Nanobody variants against a Streptomycetaceae plasmid stabilization protein

The target was a plasmid stabilization protein from Streptomycetaceae: MRYAIVWDEVAIDTAARFLKDDHDGLRQVMDAVDLLADNPRPDGTFEYGSPDLRRMHVGRHRVMYEITDNVLTIVVIHLGRLS

The starting nanobody, numbered sequentially along the chain, was: QLQLVESGGGLVQPGGSLRLSCEASGFTFSDYSFGWYRQAPGKQRELVAYIAKYGQVLYADSVKGRFTISRDNAKNTVYLQMNSLRPEDTAIYYCAKTEPLPDGRYTDYWGKGTPVTVSS

Backbone model:
């Protein structure tokens, strides 16, 4: 079963901003988010109050995303950078 | 032998459109992510659009809403549809295959590039 992945506007704008100075890091983020389509709850991600609101660490970035199983959709809601 | 061959560049007026193609051979195309990069004279090469193995895409802010990256795994081809072209889009456009290294870094394999000129 494959999930559709949608980005909140704020999150995709943040990705475009981070891309300017970290091509490798944002490519890593995009590859990791891409794999969520096949496995929305991979090992090593963190629940944030429920199994449907999760945080994924990708290199020096953090991705917050929300799963809605009944419509097979993942929304990327926030992208942050570890400092 | 790994090859990436870009095509579809040329001279176009502002507001026009071009579709770039990147035909790949010598490796299993569907296993990899790809990017389109551009380099204008006197500037550093910059990532314009990126497409992950299963289709997630990322665009540079300067082209978002005007450019569309896509891939056709059956044809081993990555495309860049460029609409509403502007003079500042003038550059040599390169396709790159992105290969992850075991340590989490990336190495890129580059095509030869296809020139795009947007001018009145």

However plausible they look, the structures and binding effects described here were all computed, and none was measured.

1. Tyr54Leu replaced a CDR2 tyrosine that lay against target Arg2, Asp34 and Leu35 and made a backbone hydrogen bond to Asp34. Introduced into the starting design, it produced a large loss in predicted binding. The variant could not be placed reliably on the target, leaving the cause unclear. The start remained the parent, meaning the best design so far.

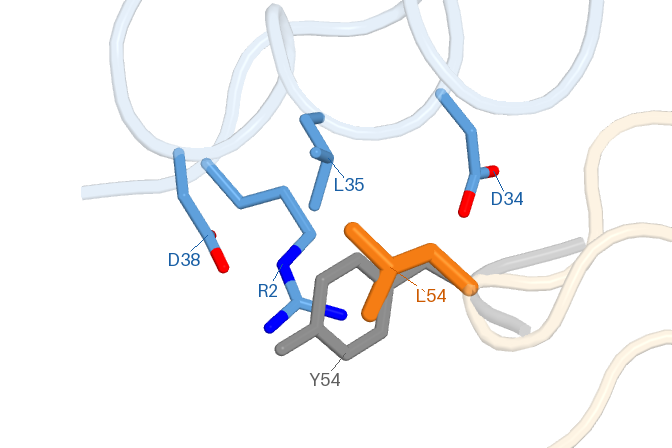
Tyr54Leu overlaid on the parent's pose, with the old side chain gray, the new one orange, and target Arg2, Asp34, Leu35 and Asp38 blue. Dashes in these pictures mark polar contacts in a single prediction; some don't hold up in repeat predictions, and the text doesn't count them.

2. Gly55Arg added a long, positive side chain to a CDR2 glycine whose backbone hydrogen-bonded to target Asp34. Following this mutation, modelled binding was sharply reduced. No dependable complex emerged. Despite the nearby acid, the loop may have needed glycine's small size or backbone freedom.

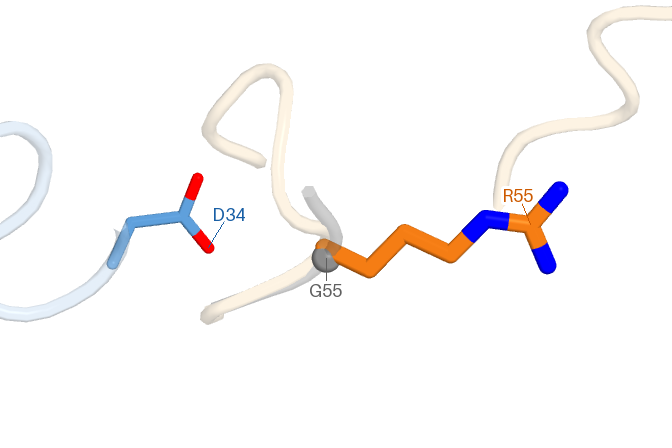
Gly55Arg overlaid on the parent's pose, beside target Asp34.

3. Tyr106Phe removed the hydroxyl from a CDR3 tyrosine that rested on target Asp24, Arg27 and Gln28 and hydrogen-bonded to Asp31. Predicted affinity moved steeply downward, and the binding geometry became uncertain. Since phenylalanine keeps the ring, the hydroxyl's bond to Asp31 was probably important.

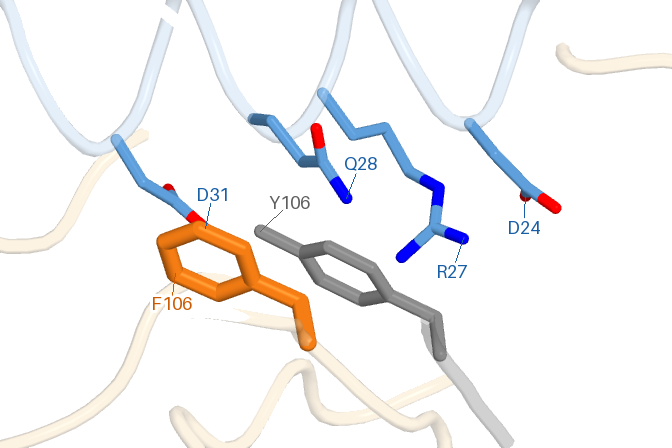
Tyr106Phe with target Asp24, Arg27, Gln28 and Asp31.

4. Thr98Ser took a methyl group off a CDR3 residue that both touched and hydrogen-bonded to target Arg27. This design was predicted to bind better and became the parent. Serine kept the hydrogen bond without the packing, suggesting that the hydroxyl did the useful work and the methyl crowded the arginine.

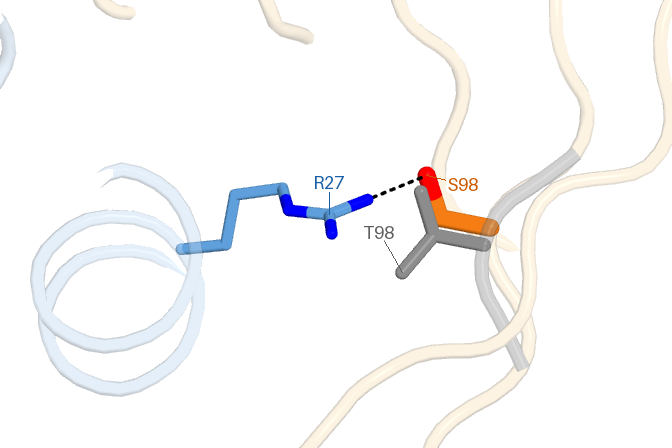
Thr98Ser beside target Arg27.

5. Gln56Ile replaced a CDR2 glutamine that contacted target Ile5, Val33 and Asp34, hydrogen-bonding to Trp7 and, through its backbone, to Asp34. The prediction classed it as affinity-reducing. Isoleucine lay against target Ile5, Trp7, Met30 and Asp34 but made neither bond, so its nonpolar bulk apparently did not repay the loss.

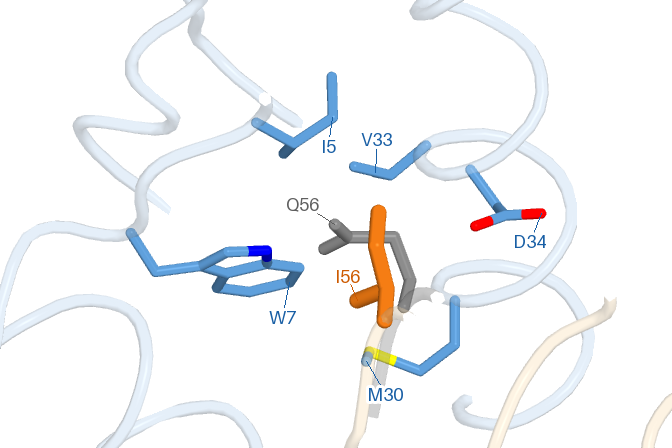
Gln56Ile among target Ile5, Trp7, Met30, Val33 and Asp34.

6. Tyr54Gly deleted a side chain that, in this parent, touched target Arg2, Asp34, Leu35 and Asp38 and hydrogen-bonded to Asp38. Computed binding was about unchanged, and the parent was kept. Glycine made backbone hydrogen bonds to target Arg2 and Asp34, which may have offset whatever the tyrosine contributed.

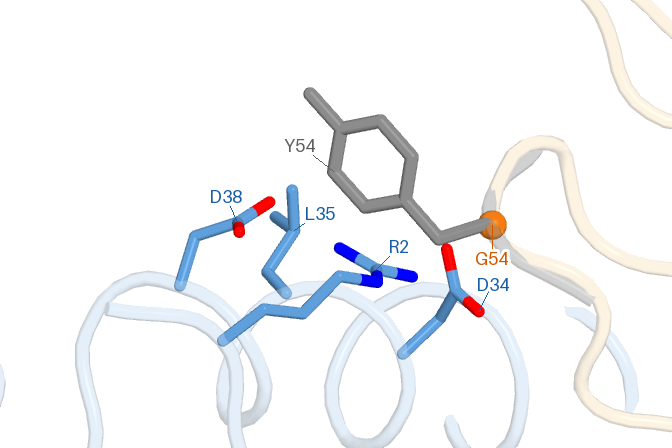
Tyr54Gly with target Arg2, Asp34, Leu35 and Asp38.

7. Asp108Asn neutralized the CDR3 aspartate that formed a salt bridge with target Arg27. Introduced into the parent, it produced a large loss in expected binding, with no trustworthy model of the complex. Asparagine is nearly the same size as aspartate, so the missing charge was the likeliest cause.

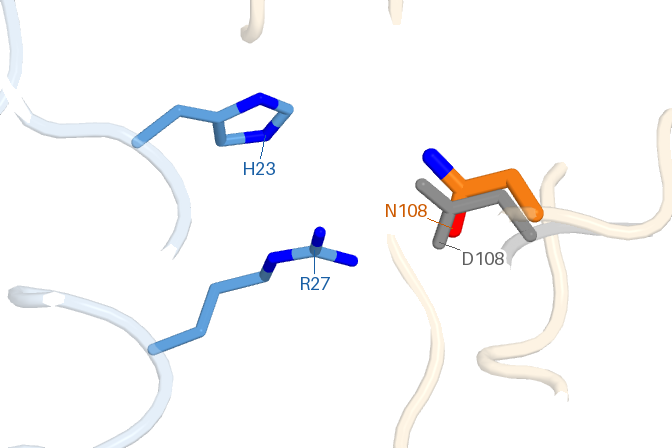
Asp108Asn overlaid on the parent's pose, near target His23 and Arg27.

8. Tyr106Met put a flexible chain in place of the ring that covered target Asp24, Arg27 and Gln28. In this parent the tyrosine hydrogen-bonded to Asp31 and to the backbone of Arg27 and Gln28. Following the mutation, predicted binding was greatly reduced. The binder found no settled position, plausibly because methionine offers neither a flat face nor a hydroxyl.

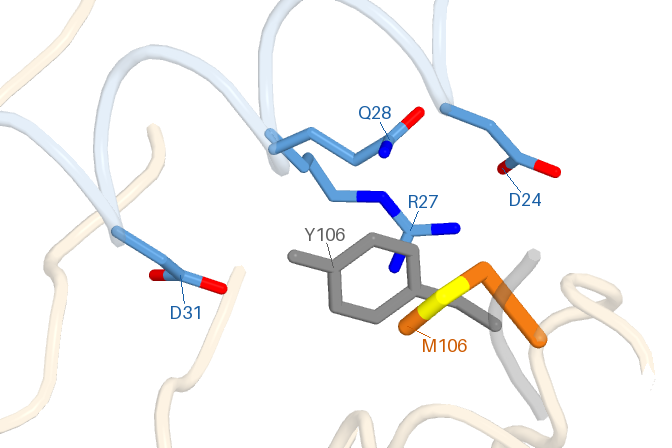
Tyr106Met overlaid on the parent's pose, with target Asp24, Arg27, Gln28 and Asp31.

9. Tyr50Gln changed a CDR2 tyrosine that sat against target Arg27, Met30 and Asp31 and hydrogen-bonded to Asp31. Modelled affinity fell a long way, and the new contacts could not be assigned reliably. Glutamine can still form hydrogen bonds, which pointed to the ring's broad surface as the more serious loss.

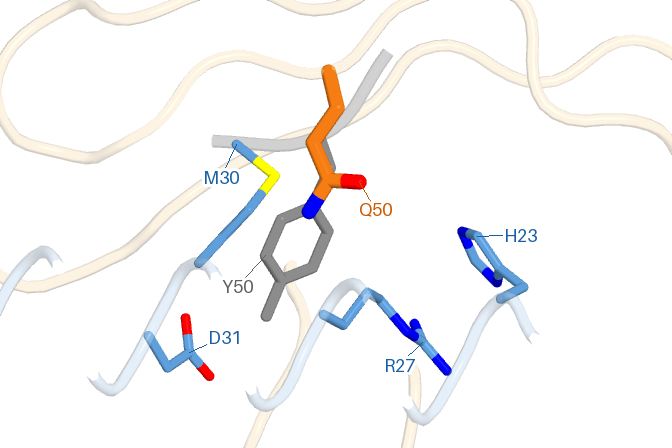
Tyr50Gln with target His23, Arg27, Met30 and Asp31.

10. Tyr106Leu substituted a branched hydrocarbon for the tyrosine that spanned target Asp24, Arg27 and Gln28 and bonded to Asp31. Versus the parent, this design was predicted to bind far worse. It too lacked a convincing placement. Phenylalanine, methionine and leucine together suggested that hydrophobic bulk alone was insufficient on this polar stretch of helix.

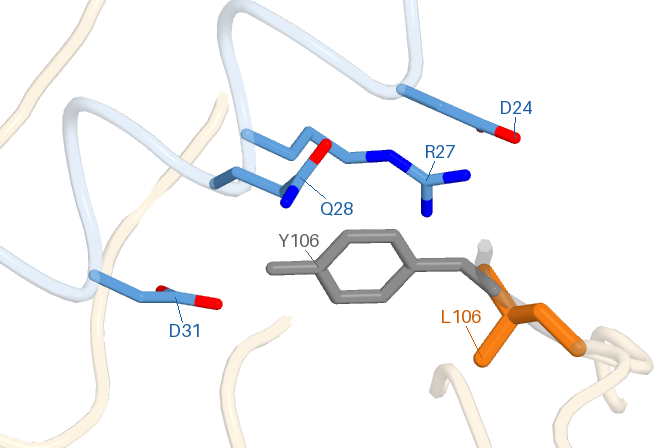
Tyr106Leu overlaid on the parent's pose, with target Asp24, Arg27, Gln28 and Asp31.

11. Leu58Gly removed a CDR2 side chain nestled among target Ala15, Leu19, Leu26 and Met30. The prediction classed it as strongly affinity-reducing and gave no reliable bound structure. Glycine presumably left this hydrophobic patch unfilled, and it may also have loosened the binder's backbone.

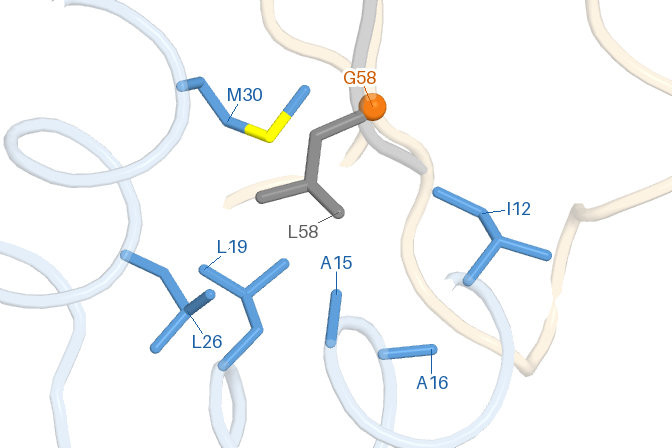
Leu58Gly overlaid on the parent's pose, facing target Ala15, Leu19, Leu26 and Met30.

12. Tyr54Leu, now alongside binder Ser98, replaced the tyrosine contacting target Arg2, Asp34, Leu35 and Asp38. Computed binding improved, and this design became the parent. Leucine kept only the contact and backbone bond with Asp34. Binder Gln56 gained packing against target Trp7 and Met30, while hydrogen bonds disappeared from binder Ser33 and Tyr50 to target Asp31 and from binder Tyr37 to target Arg27. The interface seemed to have resettled toward nonpolar contact. Only Thr98Ser separated this design from design 1, so the mutation's effect apparently depended on its background, although the contacts did not show why.

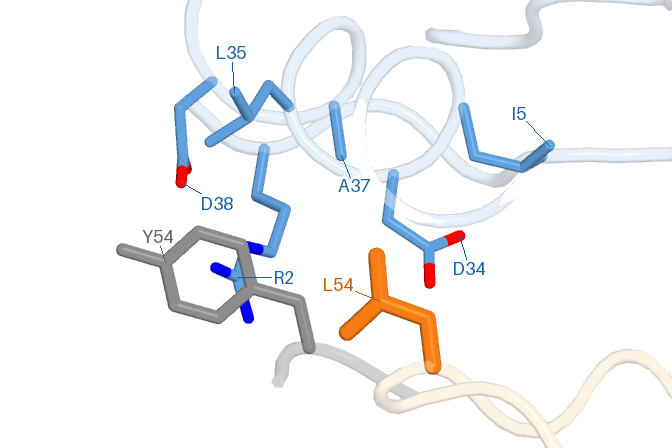
Tyr54Leu with target Arg2, Asp34, Leu35 and Asp38.

13. Tyr50His placed a smaller, more polar ring where tyrosine now leaned on target Arg27 and Met30. It produced a large loss in predicted binding, with no well-defined complex. The parent already lacked the Tyr50 bond to target Asp31, so this strengthened the case for a large aromatic surface here.

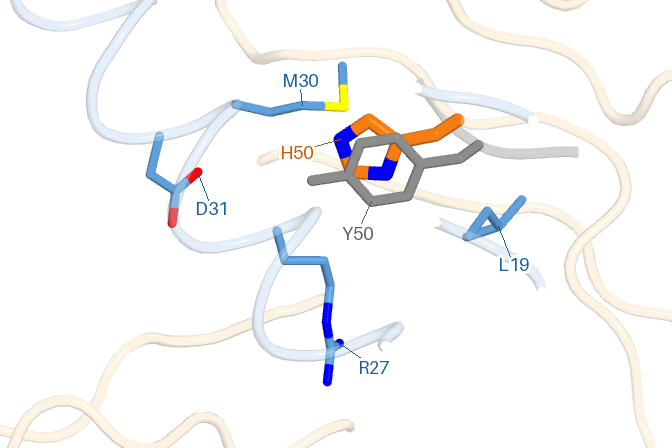
Tyr50His with target Leu19, Arg27, Met30 and Asp31.

14. Gly104Asn gave a side chain to a CDR3 glycine whose backbone hydrogen-bonded to target Gln28. Following this mutation, modelled binding was much reduced. Asparagine touched and hydrogen-bonded to Gln28, but binder Leu54 lost its backbone bond to target Asp34. Making room for the side chain may have strained the loop or shifted the binder.

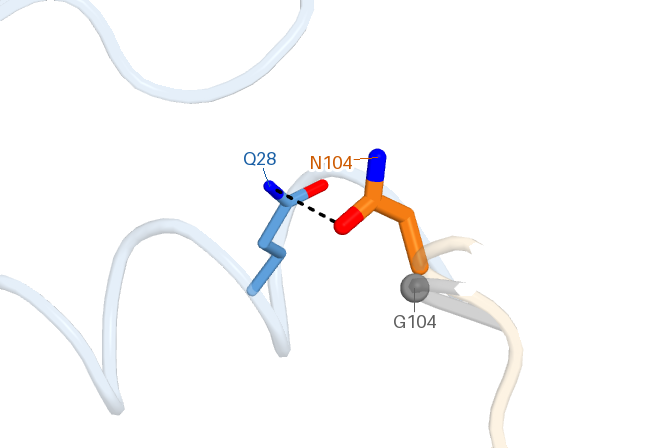
Gly104Asn beside target Gln28.

15. Lys53Ser shortened a CDR2 residue that made a salt bridge with target Asp31 and a backbone hydrogen bond to Asp34. Expected affinity dropped sharply, and the binder's placement was uncertain. Serine has neither lysine's reach nor its charge, both of which probably suited this acidic face.

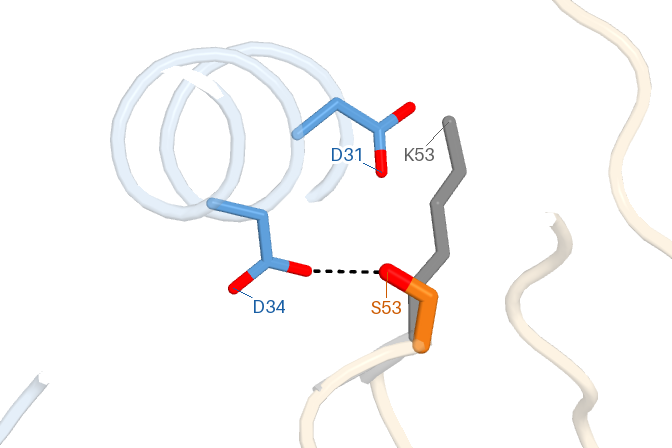
Lys53Ser with target Asp31 and Asp34.

16. Leu54Lys put a positive charge where leucine touched target Asp34 and bonded to it through the backbone. Versus the parent, the design was predicted to bind far worse. Lysine kept those contacts and formed a salt bridge with target Asp38, but came close to target Arg2. The hydrogen bonds lost in design 12 returned, while binder Gln56 left target Trp7 and Met30 and binder Tyr106 lost a backbone bond to target Asp24. Repulsion and lost packing may have outweighed the polar gains.

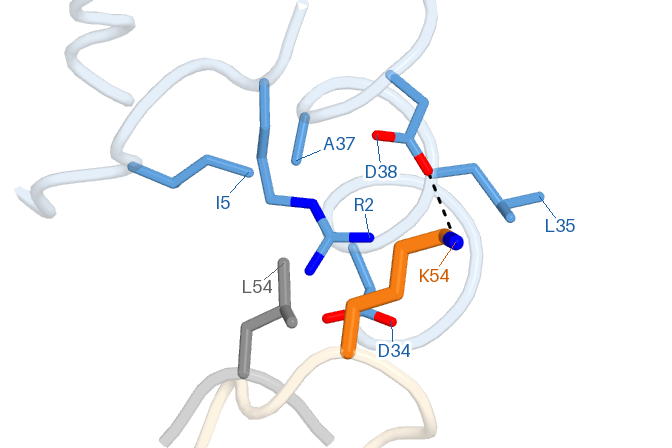
Leu54Lys with target Arg2, Asp34 and Asp38.

17. Gln56Thr shortened the CDR2 side chain that now lay against target Trp7 and Met30. The prediction classed it as affinity-enhancing, and it was kept. Threonine held both contacts, and binder Leu58 traded target Leu26 for Ile12. Binder Tyr50 lost contact with target Met30, and binder Gly104 lost its bond to target Gln28. A compact, partly polar residue perhaps fitted better than glutamine or isoleucine, though isoleucine was tried in a different parent.

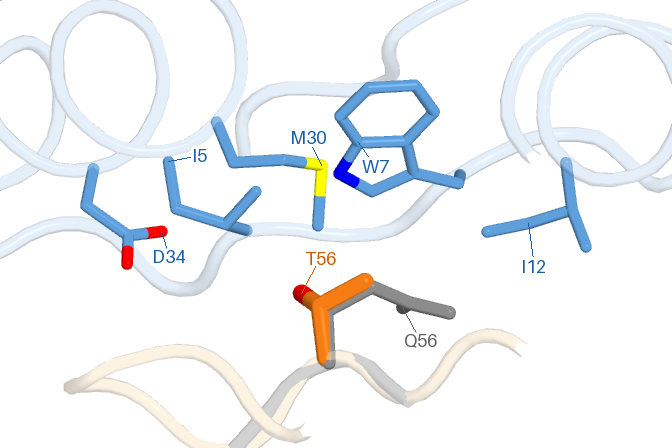
Gln56Thr among target Ile5, Trp7, Ile12, Met30 and Asp34.

Design 17, carrying Thr98Ser, Tyr54Leu and Gln56Thr, ranked best overall and was predicted to bind far better than the start: QLQLVESGGGLVQPGGSLRLSCEASGFTFSDYSFGWYRQAPGKQRELVAYIAKLGTVLYADSVKGRFTISRDNAKNTVYLQMNSLRPEDTAIYYCAKSEPLPDGRYTDYWGKGTPVTVSS

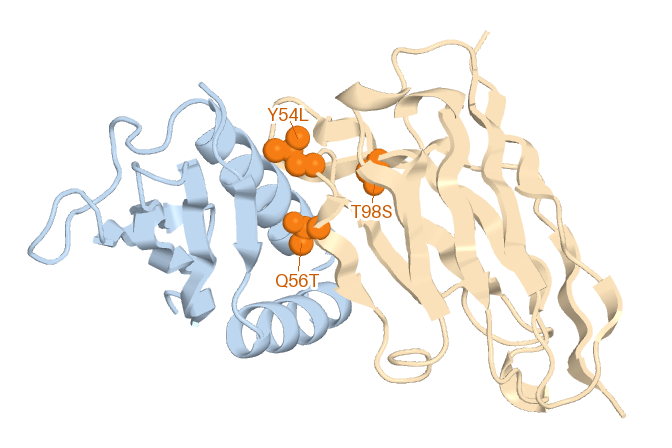
The final complex, with the target pale blue, the binder pale orange and side chains that differ from the start as orange spheres.

For this target, the predictions favored a binder that surrounded target Arg27 with a large aromatic ring at 50, a small hydroxyl residue at 98, a negative charge at 108 and a tyrosine at 106 that also reached target Asp31. They favored covering the hydrophobic surface too, with binder Leu58 against target Ile12, Ala15, Leu19 and Met30, and a compact Thr56 against target Trp7 and Met30. Leucine was preferred at binder position 54, but only alongside Ser98. In the framework, Tyr37 and Leu47 met target His23 and Lys64 paired with target Asp13, though none of these was varied.

On the binder, the predictions disfavored replacing Tyr50 or Tyr106, stripping Leu58, removing the charge of Lys53 or Asp108, enlarging Gly55 or Gly104, and putting lysine at 54 near target Arg2. Extra hydrogen bonds were a poor guide by themselves, since they could come at the expense of contacts elsewhere.